The binder covered a surface of a ChrR-like cupin domain-containing protein from Actinomycetes that was made mostly of strands, with loops along the edges. Arginines lay on one side, acidic residues on the other, and valine and aromatic side chains between them. The binder was a nanobody (VHH), numbered here sequentially along its chain, as is the target, rather than by an antibody scheme.

Target sequence: MTDENSDVWVVQVDEVEAVEVAPGIRRRRLSTTEWASGWLYDFAPGAEWPEVDVHEGEERYYVVSGEFVDRGRRLGPGSYVVFAPGSRHQPRTDTGARMLGISILNR

Starting nanobody: QVQLVESGGGLVQAGGSLRLSCAASGINIRIYIMAWYRQDPGKQRALVARIYDDGSIIYDDSVKGRFTISRDNAKNTVHLQMNSLKPEDTAVYYCNAEGLMGGRQYWGQGTQVTVSS

Nothing here was measured at the bench: the structures and outcomes are all computed predictions. A script chose the replacements, making each set in the best design so far, which I call the incumbent.

The first design replaced N with S at position 28 in CDR1 and G with T at position 103 in CDR3, and was predicted to bind about as tightly as the starting nanobody. Neither residue at 28 made steady contact. The threonine extended glycine's faint contact with target V54 and E56 to target G57, S103 and L105, but only lightly. The starting nanobody remained the incumbent.

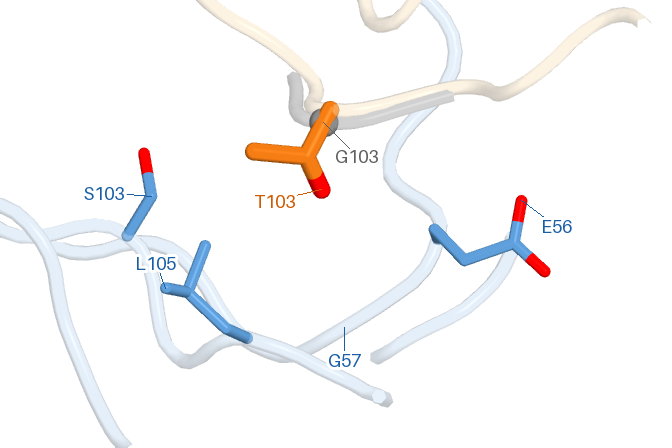
G to T at position 103 near target E56, G57, S103 and L105, with the old side chain gray, the new one orange and the target blue. Only one of the repeated predictions is pictured each time, with dashes for its possible hydrogen bonds; some don't hold up in repeat predictions, and the text doesn't count them.

Combining N to S at position 28, R to G at position 30 and G to T at position 103 increased predicted affinity. Only position 30, in CDR1, distinguished this from the previous design, so it made the difference in this background. The arginine had rested against target V21, which glycine merely grazed, while binder S28 now brushed target E51. Perhaps glycine let the loop settle more comfortably. All three replacements were carried forward.

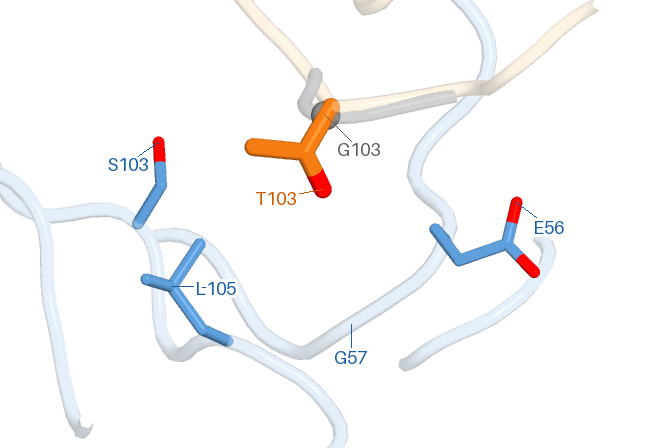
G to T at position 103, beside target E56, G57, S103 and L105.

With I to F at position 27 and G to N at position 102, predicted binding worsened sharply, and no reliable complex emerged. Binder I27 in CDR1 had only grazed target E51, but G102 in CDR3 had hydrogen-bonded through its backbone to target D53 and the backbone of E56. Such a close approach may leave no room for a side chain, though the phenylalanine could also have contributed. The incumbent stayed.

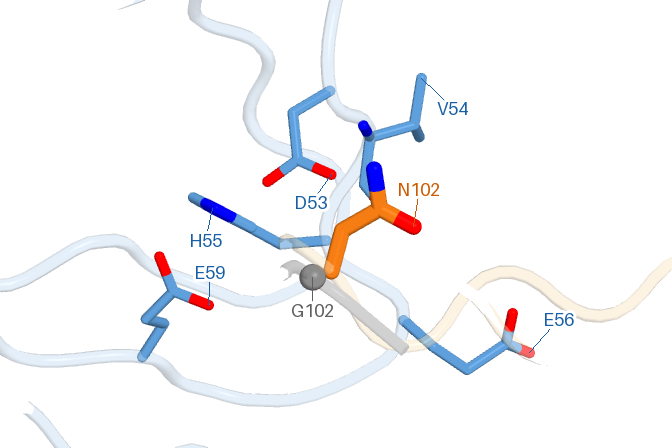
G to N at position 102, laid onto the earlier pose, with target D53, V54, H55, E56 and E59.

The variant with Y to V at position 32 and D to E at position 54 was a far worse predicted binder than the incumbent, with no dependable pose. Binder Y32 in CDR1 had lain against target E51 and hydrogen-bonded to it, while D54 in CDR2 had formed a salt bridge with target R29. Valine lacks tyrosine's reach and hydroxyl, and glutamate moves the charge outward. Either could have mattered, and neither was kept.

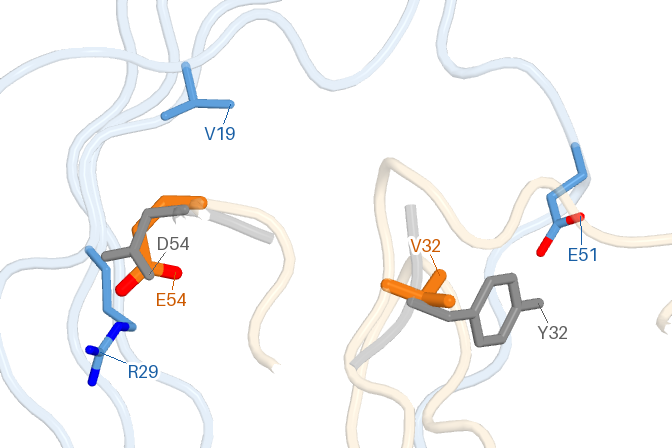
Y to V at position 32 and D to E at position 54, laid onto the earlier pose, with target V19, R29 and E51.

Following Y to R at position 52, G to Q at position 102 and T to H at position 103, the nanobody was expected to bind much less tightly and could not be placed reliably. Binder Y52 in CDR2 had leaned on target R29, where another arginine would bring like charges together. Glutamine might have crowded the backbone bonds at 102, and histidine enlarged a lightly touching residue. These effects could not be separated, and the set was dropped.

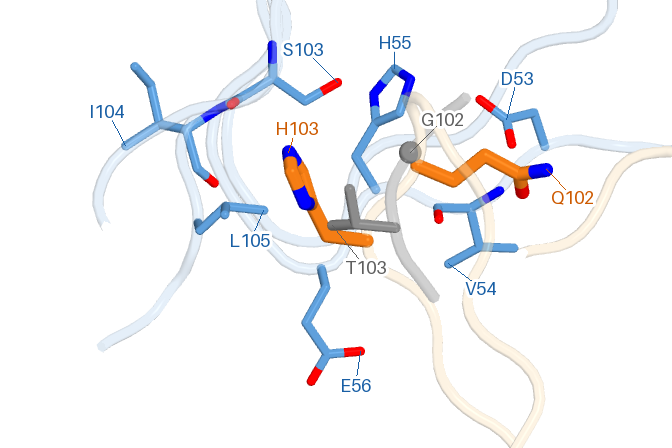
G to Q at position 102 and T to H at position 103, laid onto the earlier pose, with target D53 to E56 and S103 to L105.

On its own, G to S at position 99 in CDR3 decreased predicted affinity. Glycine had made no steady contact, and serine just reached target D53. Binder R104 also lost its proximity to the like-charged target R88, which should not have hurt, so the contacts did not explain the decline. The incumbent kept its glycine.

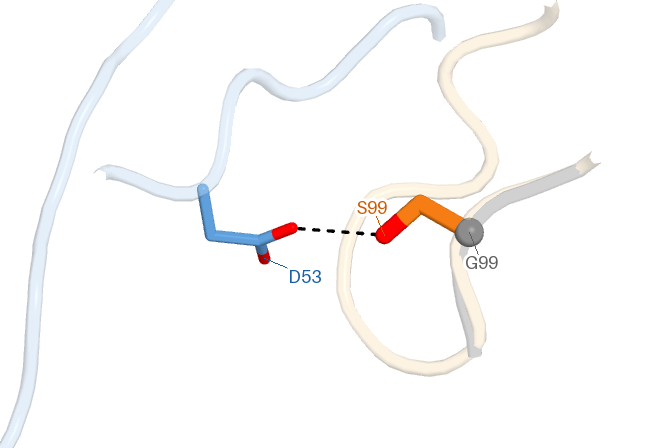
G to S at position 99, beside target D53.

Modelled binding with Y to L at position 32 and S to A at position 56 worsened greatly, leaving no trustworthy pose. Both replacements removed a hydroxyl: the tyrosine had hydrogen-bonded to target E51, and the CDR2 serine to target R29. Nonpolar side chains probably served those charged partners poorly, although the pair did not reveal which loss mattered more. Both were discarded.

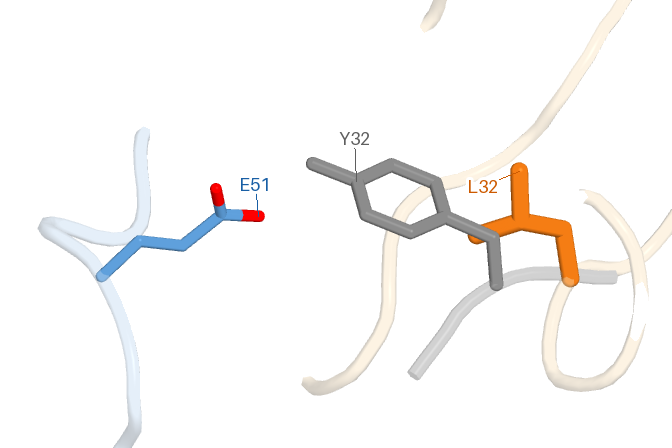
Y to L at position 32, beside target E51.

The design carrying I to V at position 27, D to F at position 53 and R to V at position 104 was predicted to be a much poorer binder, with no settled placement. Binder D53 in CDR2 had fitted against target V21 and R27 and formed a salt bridge with the latter, which phenylalanine cannot do. Binder R104 in CDR3 had rested on target V54, and I27 had been marginal. The missing acid was a plausible but unisolated cause, and the incumbent stood.

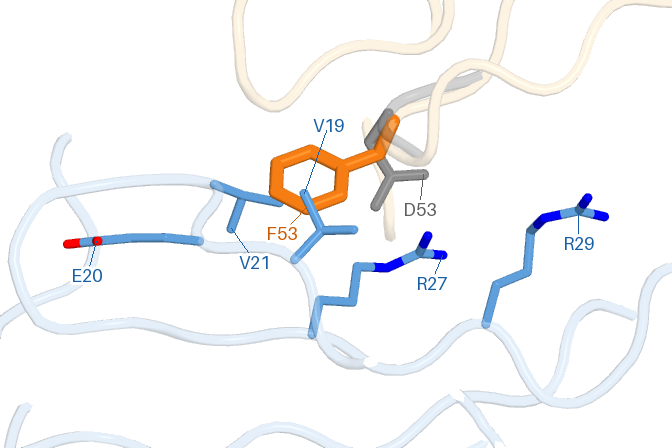
D to F at position 53, laid onto the earlier pose, with target V19, E20, V21, R27 and R29.

After Y to L at position 52 and D to E at position 53, the nanobody was expected to bind far more weakly, and its pose was uncertain. Leucine removed the ring lying against target R29. Glutamate preserved the charge facing target R27 but added length in a spot already close to target V21. Neither replacement was retained.

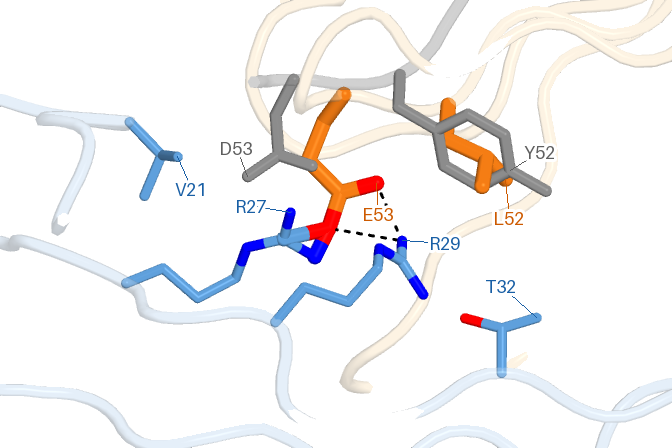
D to E at position 53 and Y to L at position 52, with target V21, R27, R29 and T32.

Made alone, Y to L at position 52 cut predicted affinity drastically and left no credible pose. It was therefore enough to account for the previous result, leaving the glutamate at 53 unjudged. A flat aromatic ring can lie along an arginine such as target R29, which may explain why neither leucine nor, earlier, arginine stood in for it. The tyrosine stayed.

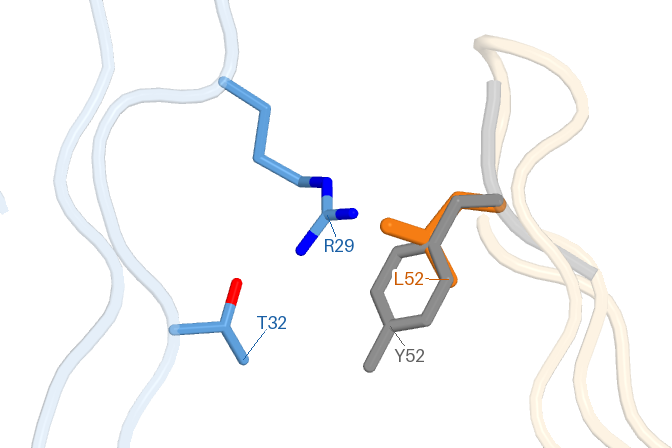
Y to L at position 52, laid onto the earlier pose, with target R29 and T32.

With D to Y at position 54, computed binding deteriorated badly, and no convincing complex formed. A bulky neutral ring had replaced the salt-bridge partner of target R29. Together with the earlier glutamate design, this suggested a preference for a short acid, although only the tyrosine was tried alone. The aspartate was retained.

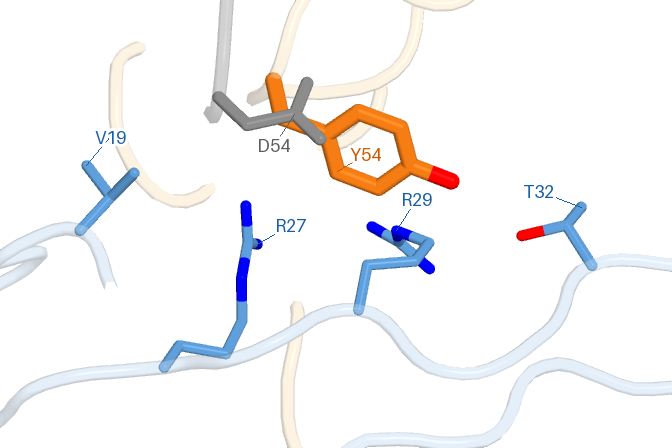
D to Y at position 54, with target V19, R27, R29 and T32.

The variant with S to D at position 56 was a better predicted binder than the incumbent. Serine's hydrogen bond to target R29 became a salt bridge, so that arginine now met both binder D54 and D56. In CDR3, binder E98 regained a salt bridge with target R107 seen in the starting complex, and M101 settled against target W39 and E59. Better charge pairing was the likely reason, and this design became the incumbent.

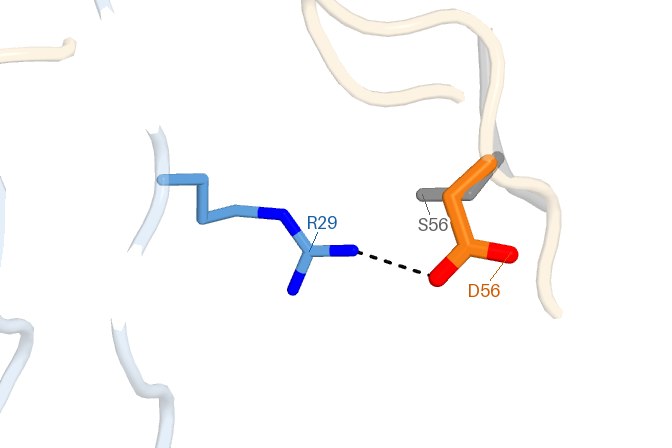
S to D at position 56, beside target R29.

Following D to A at position 53, G to S at position 102 and R to K at position 104, the nanobody was predicted to bind much less tightly, with no reliable pose. Alanine gave up the salt bridge to target R27, and serine added a side chain where the backbone met target D53 and E56. Lysine kept the charge but changed the shape of a residue that by now touched target V54 and formed a salt bridge with E56. No single cause could be picked out, and all were dropped.

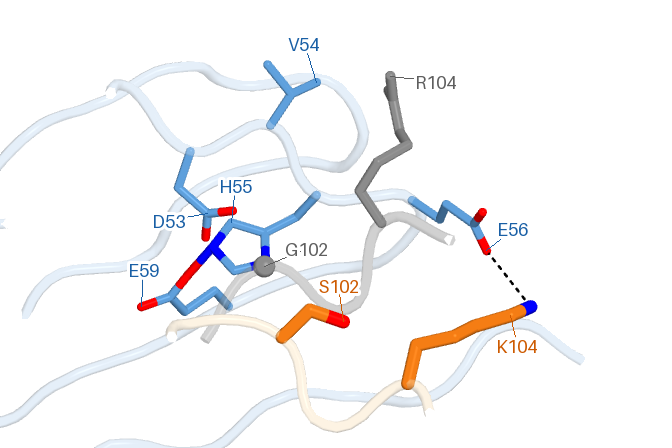
G to S at position 102 and R to K at position 104, with target D53, V54, H55, E56 and E59.

Within CDR1, I to F at position 29 together with I to T at position 33 raised predicted affinity. Neither position steadily touched the target before or after. However, binder S28 now rested on target P50 and hydrogen-bonded through its backbone to E51, and binder D56 nestled against target R29, while binder R104 lost its salt bridge to target E56. The pair may have helped indirectly by reshaping the loop, and both were carried forward.

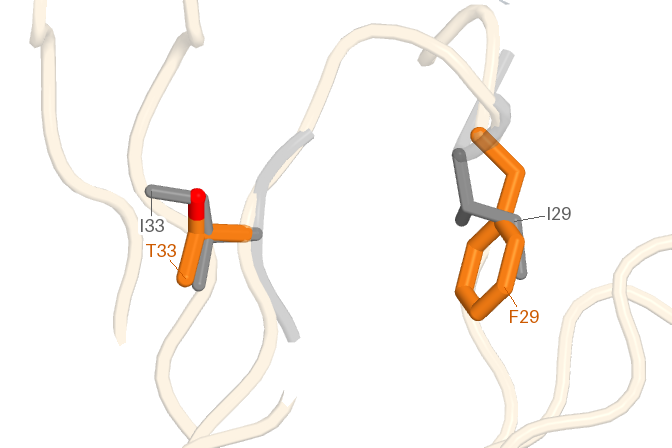
I to F at position 29 and I to T at position 33, with no target residue close enough to be drawn.

Predicted binding with I to E at position 58 and G to S at position 99 improved. Position 58 in CDR2 made no steady contact either way, the serine skimmed target D53 and V54, and binder Y52 gained a hydrogen bond to target R107. Since this serine had been unfavorable alone in an earlier background, either the glutamate or the intervening replacements may have tipped the balance. Both entered the incumbent.

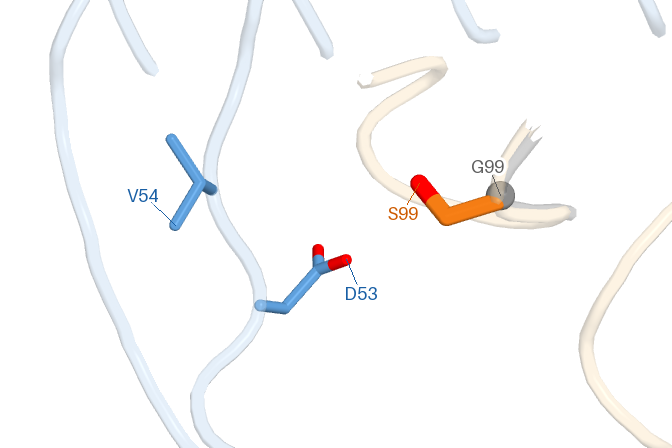
G to S at position 99, beside target D53 and V54.

The variant with D to N at position 53 and S to A at position 99 was a worse predicted binder than the incumbent. Asparagine, similar in size but uncharged, lost the salt bridge and only skimmed target V19, V21 and R27. Alanine gave up serine's faint contacts. The lost charge seemed the likelier cause, though it was not isolated, and neither replacement was kept.

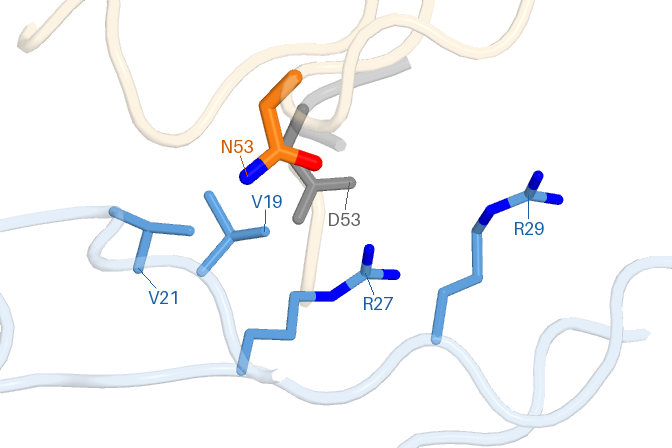
D to N at position 53, with target V19, V21, R27 and R29.

Following I to A at position 31 in CDR1, the nanobody was expected to bind less tightly. Isoleucine had filled the space among target V21, W49, P50 and E51, whereas alanine rested only on W49 and made a backbone-to-backbone hydrogen bond with V21. Binder S99 gained a hydrogen bond to target D53. Binder M101 shifted onto target P91, losing target W39, E59 and its backbone bond to S103. The new contacts apparently could not make up for the lost packing, so isoleucine stayed.

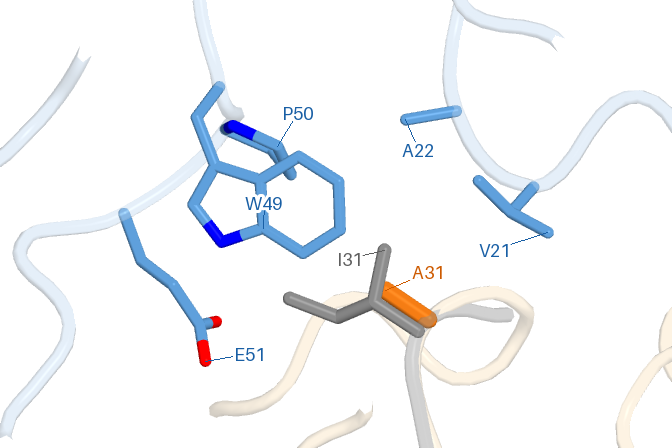
I to A at position 31, with target V21, A22, W49, P50 and E51.

In CDR3, L to T at position 100 with G to I at position 102 lowered predicted affinity severely and gave no believable pose. Leucine had lain against target V21 and R27, and threonine is shorter and more polar. Isoleucine put a branched side chain at the close backbone contact with target D53 and E56. Either could have been responsible, and the incumbent was unchanged.

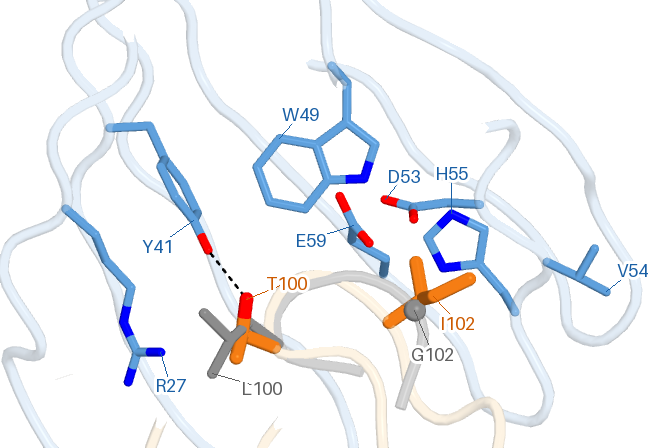
G to I at position 102 and L to T at position 100, with target R27, Y41, W49, D53, V54, H55 and E59.

Modelled binding with L to V at position 100 and T to D at position 103 worsened markedly. Valine lost target V21, instead touching W49 and R27 and bonding to R27 through its backbone. Threonine had by now been hydrogen-bonding to the backbone of target I104 and resting on L105, and aspartate traded these for contact with the like-charged target E56. Binder R50 and Y52 lost their hold on target R107, and binder D56 no longer lay snugly against target R29. Poorer fit and charge repulsion may both have contributed, and the pair was dropped.

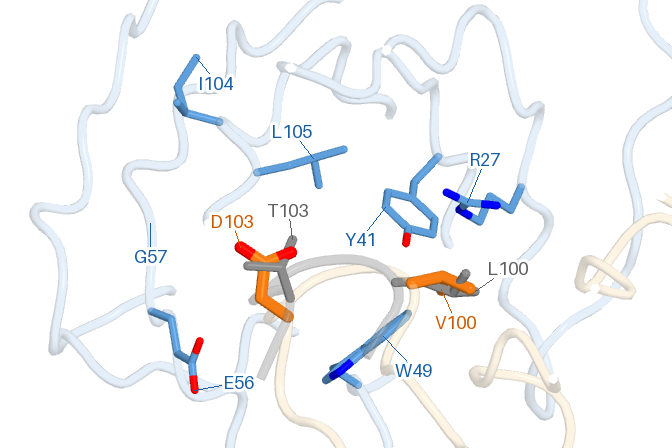
T to D at position 103 and L to V at position 100, with target R27, Y41, W49, E56, G57, I104 and L105.

The best design overall was the one that added E58 and S99 to the accumulated S28, F29, G30, T33, D56 and T103. It was predicted to bind far better than the starting nanobody, with a confidently modelled interface.

Final sequence: QVQLVESGGGLVQAGGSLRLSCAASGISFGIYTMAWYRQDPGKQRALVARIYDDGDIEYDDSVKGRFTISRDNAKNTVHLQMNSLKPEDTAVYYCNAESLMGTRQYWGQGTQVTVSS

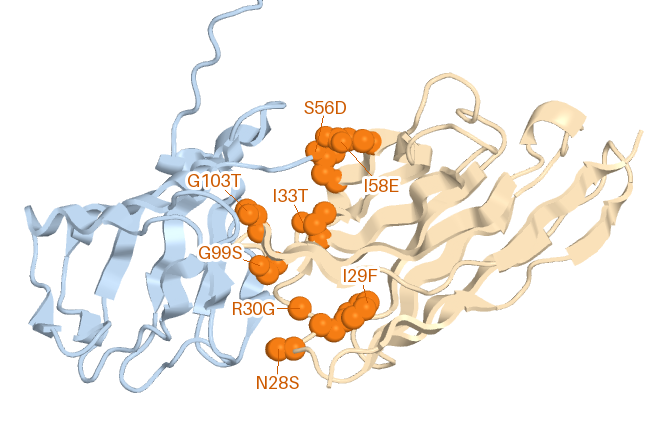
The whole final complex, with the target pale blue, the binder pale orange and side chains that differ from the start shown as orange spheres.

For this target, the predictions favored short acids at binder positions 53, 54 and 56, facing target R27 and R29, and tyrosine at 52 against R29. They favored a substantial hydrophobic residue at 31, where isoleucine met target V21, W49 and P50, and a small one at 30. Single replacements, or designs differing by one, supported the choices at 30, 31, 52, 54 and 56.

Combined replacements more loosely favored tyrosine at 32 for target E51, leucine at 100 for target V21 and R27, and glycine at 102 for backbone bonds to target D53 and E56. Binder M101, among target W39, Y41 and W49, and binder E98, paired with target R107, were part of the interface but were never varied. The predictions argued against removing the CDR2 acids, losing either tyrosine or shrinking the residues at 31 and 100, and, less directly, against any side chain at 102 or an acid at 103 beside target E56.